An arginine on a helix stands out in this site: its long, positively charged side chain meets an acidic, an aliphatic and an aromatic residue of the starting nanobody. It belongs to our target, small ubiquitin-related modifier 2-A-like isoform X2 from Rhopalosiphum. Every structure and binding outcome here is a computer prediction, not a measurement.

Target sequence: MAENNGNAPQCAIMVHVIDQDDYNHFHFKIKKDTPLKRLMISYCERTGSDMEKTEFRFDGTLIRDEDSASTMGIVDDDTIDVINVLDD

Starting nanobody: QVQLVESGGGLVQAGGSLRLSCAASGNLNSLNIVGWYRQTPGSQRELVATIEGVFSGSAGNTNYVDSVKGRFTISGDNAKNTVYLQMSSLKPEDTAVYYCNLLDYVFGPDVALSYWGQGTQVTVSS

Numbering runs sequentially along each chain, without an antibody scheme, making that arginine target R46. The site spans its helix and a neighboring strand, and the binder engages it mainly through the CDR3 loop. Each trial mutates the incumbent, the best binder so far, in CDR3 unless noted.

## Trial 1: A112W and S114T

Q: Binder A112 and S114 form backbone hydrogen bonds with target K29 and H27, respectively, and S114 also rests against H27. What do A112W and S114T do?

A: They are predicted to impair binding, and the starting design stays. No reliable pose emerges; added bulk may disturb the backbone pairing.

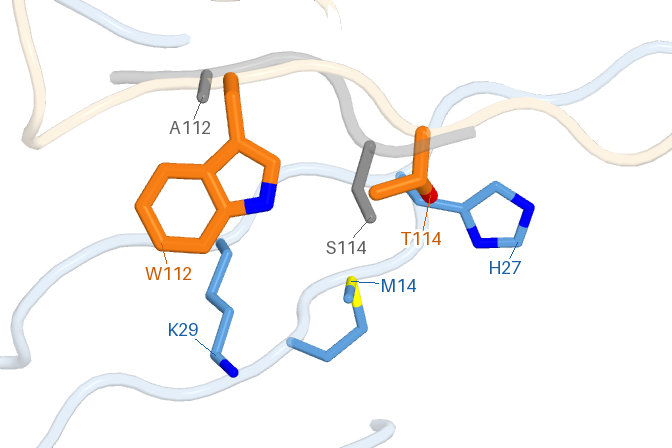
A112W and S114T near target M14, H27 and K29, with old side chains gray, new ones orange and target residues blue. In every panel, a dashed line is a polar contact in that particular model; the description keeps to bonds found in a majority of the models.

## Trial 2: L113I

Q: Binder L113 lies against target F26, F28 and R46. Does its isomer, through L113I, behave differently?

A: L113I is predicted to boost binding greatly and becomes the incumbent. Isoleucine keeps the same partners, while binder S30 gains a hydrogen bond to target R46 and binder V106 reaches target E45. Branching nearer the backbone favors an extended chain, which may suit pairing with the target strand.

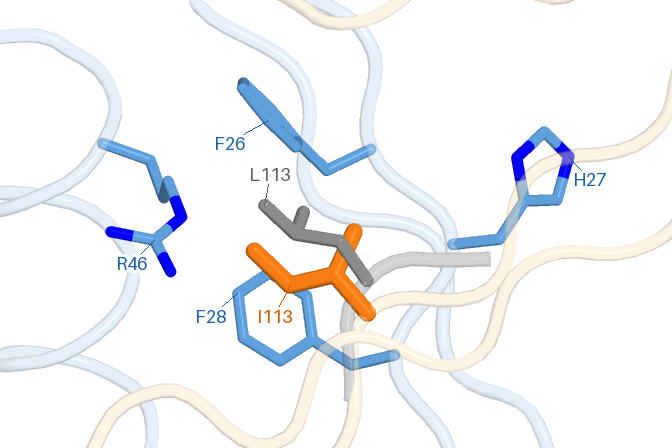
L113I with target F26, H27, F28 and R46.

## Trial 3: V106T and A112K

Q: Binder V106 touches target S42, E45 and R46, and binder A112 pairs with target K29's backbone. How do V106T and A112K fare?

A: They are expected to reduce affinity sharply. The binder cannot be placed with confidence. A lysine beside target K29 could be repelled, though the new hydroxyl at 106 may also matter.

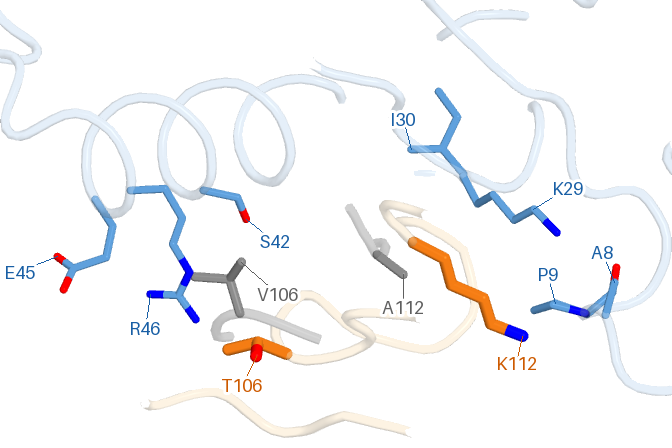
V106T and A112K laid onto the incumbent's pose, with target K29, S42, E45 and R46.

## Trial 4: N29W and V106R

Q: Binder N29, in CDR1, grazes target R46, while binder V106 sits against target S42, E45 and R46. What about N29W with V106R?

A: This variant is predicted to bind far worse. The pose shifts, neither new residue holds a steady contact, and target R46 loses its bonds to binder S30 and D104. Bulk or like-charge repulsion could be responsible.

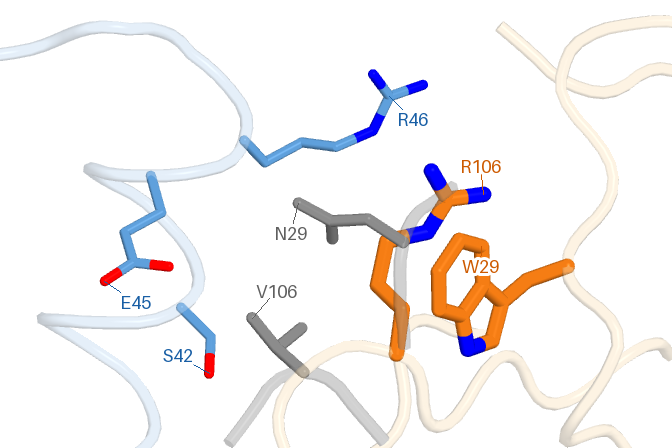
V106R and N29W with target S42, E45 and R46.

## Trial 5: N27Y and Y115R

Q: Binder N27, in CDR1, has no stable partner, and binder Y115 leans on target F26. What follows from N27Y and Y115R?

A: Together they are predicted to diminish binding severely, leaving the pose uncertain. Lost aromatic packing is a plausible cause, but neither mutation is tested alone.

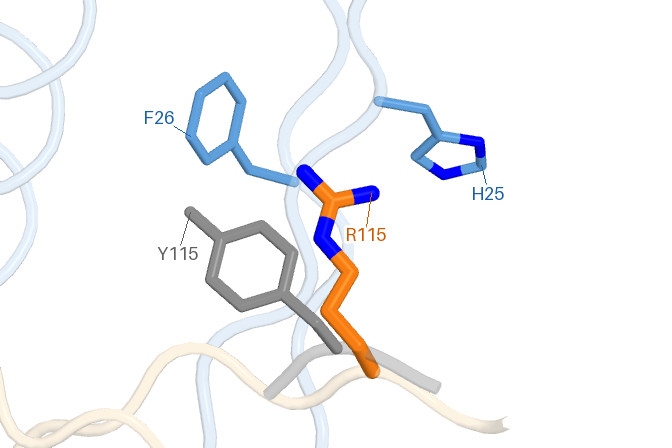
Y115R with target H25 and F26.

## Trial 6: D104N and S114Y

Q: Binder D104 forms a salt bridge with target R46, and binder S114 contacts target H27. What happens with D104N and S114Y?

A: The pair is predicted to improve binding and is carried forward. Y114 keeps the backbone bond and spreads across target M14, H27, F28 and K29. N104 only brushes target R46, which loses its contacts with binder S30 and I113. Broader strand packing may outweigh those losses, although the credit cannot be divided.

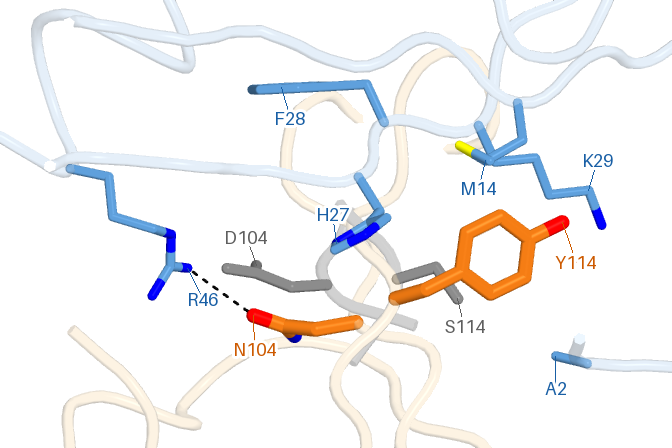
S114Y and D104N with target M14, H27, F28, K29 and R46.

## Trial 7: V106I

Q: Binder V106 now rests on target S42 and R46. What does the extra carbon of V106I do?

A: It is predicted to impair binding badly. With no dependable pose, contacts cannot explain this; perhaps room beside the helix is limited.

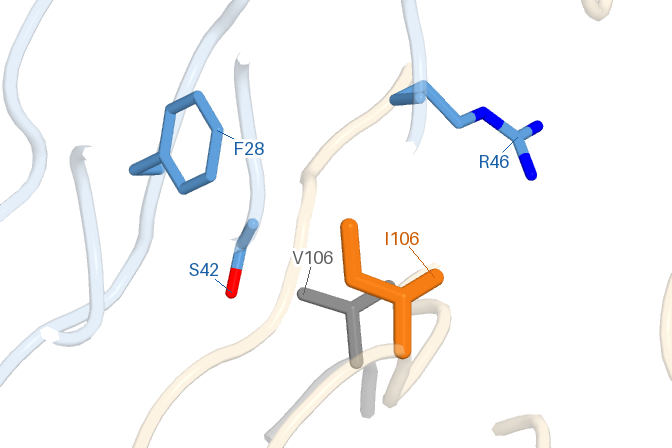
V106I with target F28, S42 and R46.

## Trial 8: N29T and Y114L

Q: Binder N29 in CDR1 now lacks a steady contact, while binder Y114 covers target M14, H27, F28 and K29. How do N29T and Y114L compare?

A: They are expected to enhance affinity, and both join the incumbent. T29 skims target R46, and L114 retains target M14, H27 and the backbone bond. The smaller footprint does not explain the gain, which could come from either mutation.

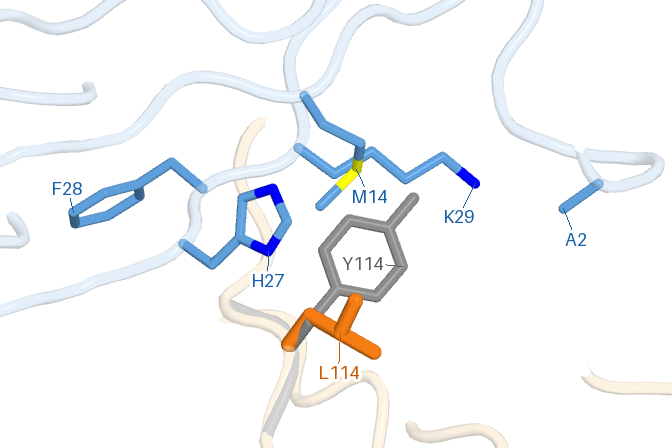
Y114L with target M14, H27, F28 and K29.

## Trial 9: V111F

Q: Binder V111 nestles between strand and helix, among target F28, I30, R38 and L39. What is the effect of V111F?

A: The design is predicted to bind much worse. The ring keeps those partners and adds target T34 and S42, but binder N27 and V106 lose hold of target R46. Despite new polar contacts elsewhere, the larger residue may keep the loop from seating well.

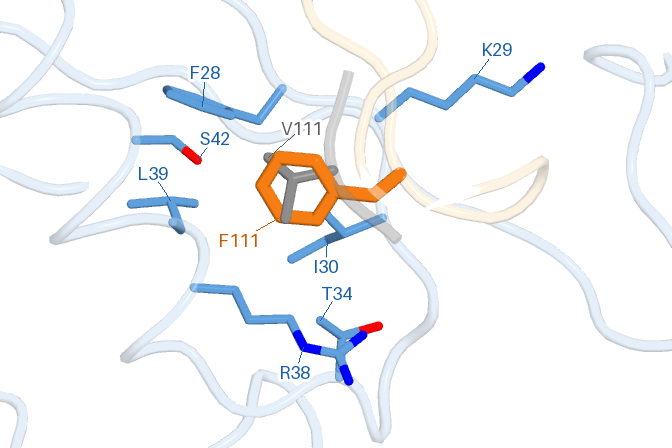
V111F with target F28, I30, T34, R38, L39 and S42.

## Trial 10: L103Y and N104K

Q: Binder L103 lies along target K29, and binder N104 lightly meets target R46. What do L103Y and N104K bring?

A: They are expected to reduce affinity steeply, and no trustworthy pose results. Positive charge near target R46 or crowding by the tyrosine could contribute.

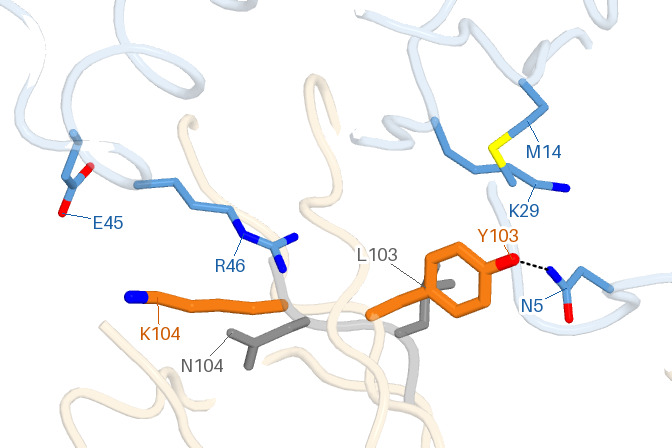
L103Y and N104K with target M14, K29, E45 and R46.

## Trial 11: A112T

Q: Binder A112 bonds to target K29 through its backbone. Does a side-chain change, A112T, matter?

A: A112T is predicted to diminish binding greatly, leaving the binder's placement unresolved. Tryptophan and lysine also appear here in losing pairs, suggesting that this backbone pairing favors a small residue.

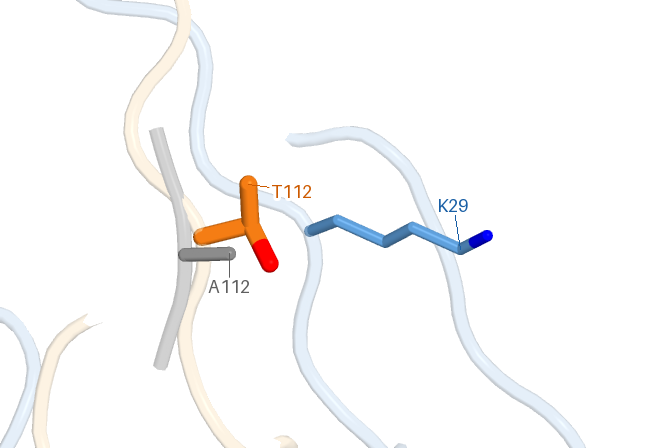
A112T with target K29.

## Trial 12: D110E

Q: Binder D110 makes a salt bridge with target R38. How does the longer acid of D110E do?

A: It is predicted to bind worse. Glutamate keeps the bridge and also lies against target R38, so the contacts offer no clear explanation. Its extra flexibility may carry a cost.

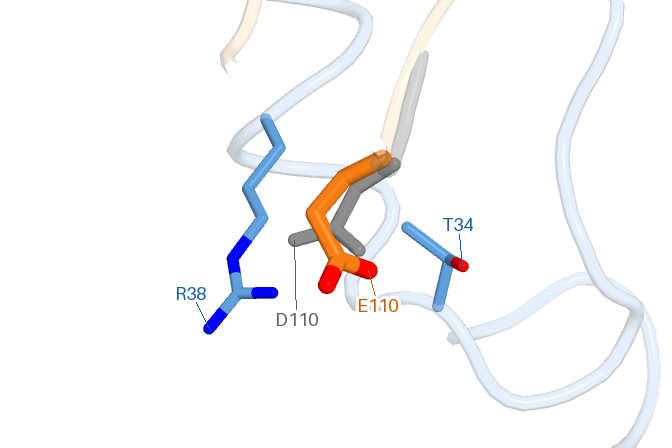
D110E with target T34 and R38.

## Trial 13: V106E

Q: Binder V106 touches target R46. What if V106E puts a negative charge there?

A: The mutation is expected to reduce affinity. E106 forms a salt bridge with target R46, but binder V111 loses target L39. An exposed salt bridge competes with water and may not repay the lost hydrophobic packing.

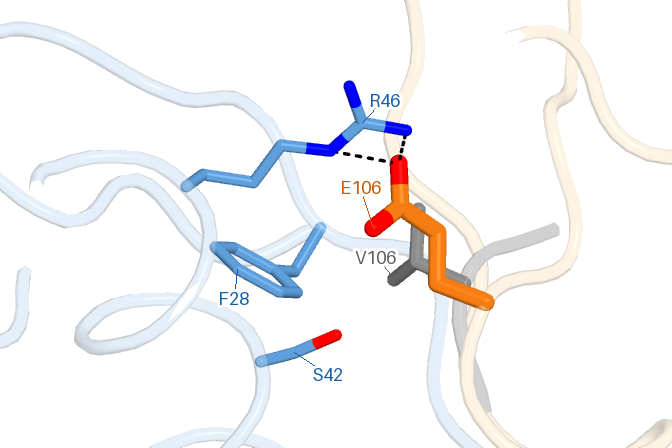
V106E with target F28, S42 and R46.

## Trial 14: V111Y and L114V

Q: Binder V111 sits among target F28, I30, R38 and L39, and binder L114 against target M14 and H27. What comes of V111Y with L114V?

A: The combination is predicted to impair binding severely and yields no convincing pose. The earlier phenylalanine result suggests that a ring at 111 is too large, though L114V may contribute.

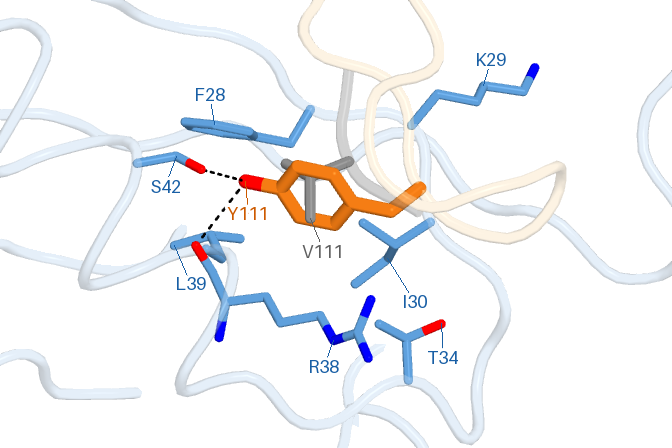
V111Y with target F28, I30, R38 and L39.

## Trial 15: N104T and F107G

Q: Binder N104 grazes target R46, while binder F107 covers target R38 and I41. Where do N104T and F107G lead?

A: The variant is predicted to bind far worse. T104 has no lasting contact, G107 hardly reaches target R38 and S42, and binder L114 loses its packing. Removing the ring probably costs hydrophobic contact and loosens the loop, but its effect is not isolated.

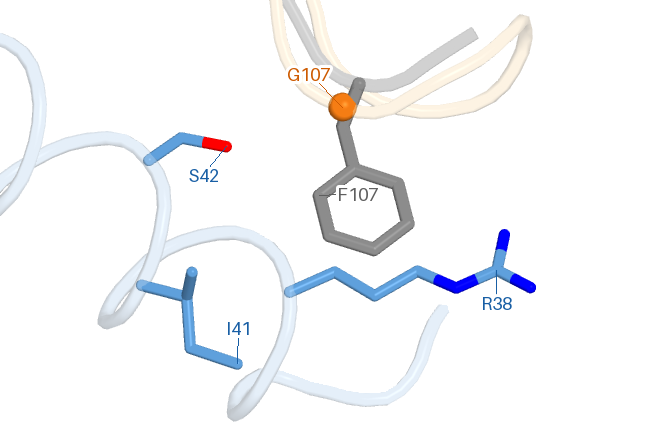
F107G with target R38, I41 and S42.

## Trial 16: L103I

Q: Binder L103 rests on target K29. What does moving its branch with L103I do?

A: Predicted binding is essentially unchanged, and the incumbent stays. I103 only brushes target K29, while binder L114 shifts its packing from target H27 to K29, possibly compensating.

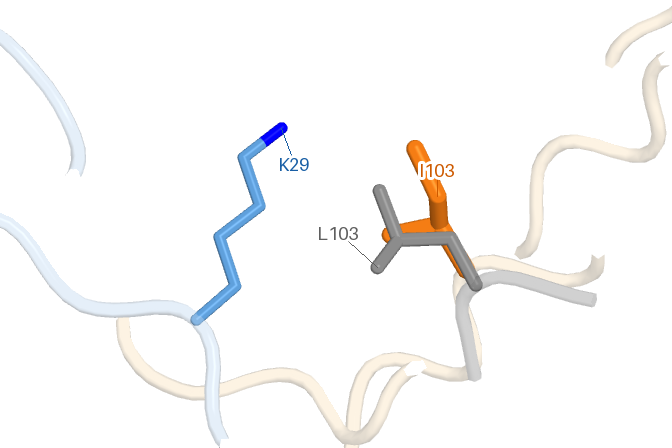
L103I with target K29.

## Trial 17: D110V

Q: Binder D110 pairs its charge with target R38. How does the nonpolar D110V fare?

A: It is predicted to diminish binding sharply, with no reliable pose. Valine cannot form the salt bridge, which may explain why it costs more than glutamate.

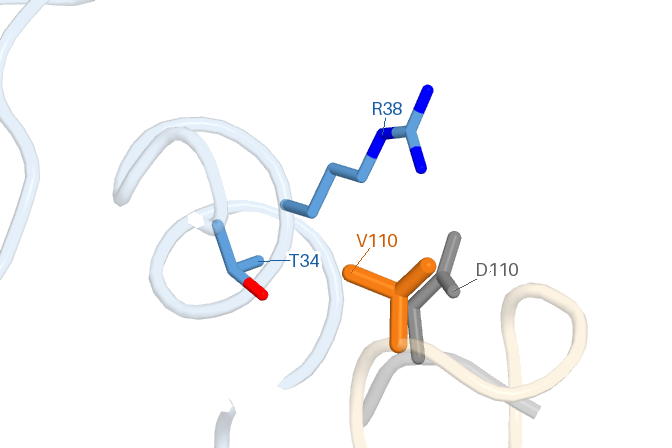
D110V with target T34 and R38.

## Trial 18: I113L and L114D

Q: Binder I113 contacts target F26, F28 and R46, and binder L114 meets target M14 and H27. What happens under I113L and L114D?

A: They are expected to reduce affinity greatly. L113 keeps the same partners, while D114 holds target H27 but not M14. Reversing L113I likely hurts, and a charged aspartate is probably a poor neighbor for methionine.

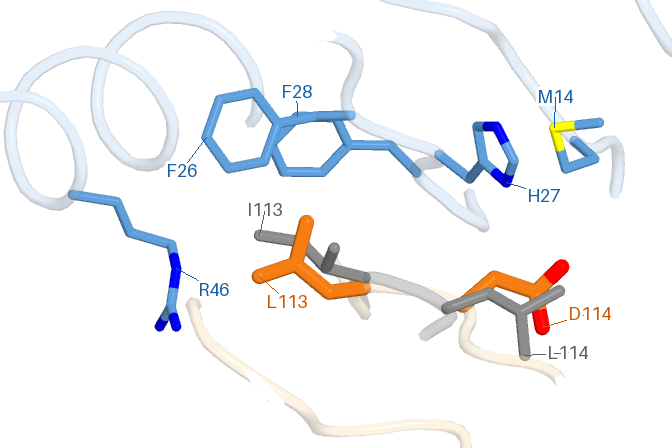
I113L and L114D with target M14, F26, H27, F28 and R46.

## Trial 19: D110N and L114Y

Q: Binder D110 bridges to target R38, and binder L114 lies over target M14 and H27. What about D110N with L114Y?

A: This pair is predicted to impair binding heavily, and the pose is uncertain. Since an earlier incumbent accommodates Y114, the lost charge at 110 is the likelier cause.

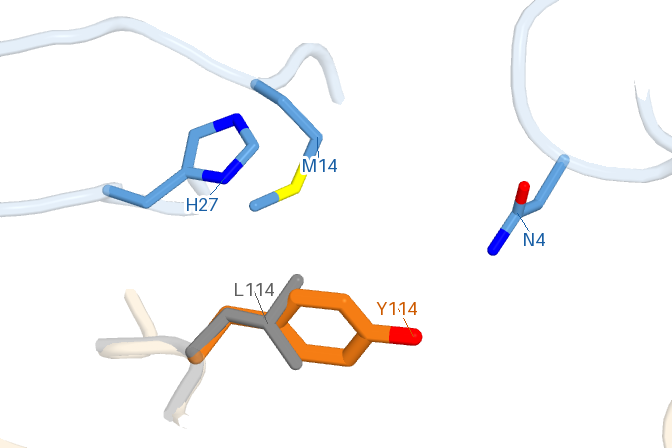
L114Y laid onto the incumbent's pose, with target N4, M14 and H27.

## What this target wants

The best design comes from trial 8 and carries N29T, D104N, L113I and S114L. It is predicted to bind far better than the start, with a confidently modelled interface.

Final sequence: QVQLVESGGGLVQAGGSLRLSCAASGNLTSLNIVGWYRQTPGSQRELVATIEGVFSGSAGNTNYVDSVKGRFTISGDNAKNTVYLQMSSLKPEDTAVYYCNLLNYVFGPDVAILYWGQGTQVTVSS

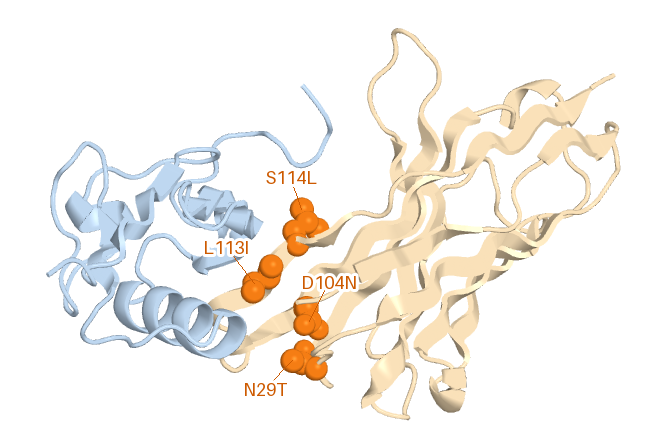
The final complex, with the target pale blue, the binder pale orange and side chains that differ from the start as orange spheres.

The predictions favor a CDR3 that pairs its backbone with the target strand through binder positions 112 and 114. They prefer a small alanine at 112 and isoleucine at 113, against target F26 and F28; that isoleucine is the clearest single gain. At 114 they lean toward a hydrophobic residue that reaches target M14, such as leucine, though that evidence comes only from paired mutations.

Toward the helix, they favor a compact valine at binder 111 and a short acid at 110 opposite target R38. Valine at 106, beside target R46, outperforms every replacement tried, and phenylalanine at 107 seems worth keeping over target R38 and I41.

They argue against rings at binder 111, larger residues at 106 or 112, and removing the charge at 110. An added contact or salt bridge is no guarantee of better predicted binding, especially when existing packing is lost along the way.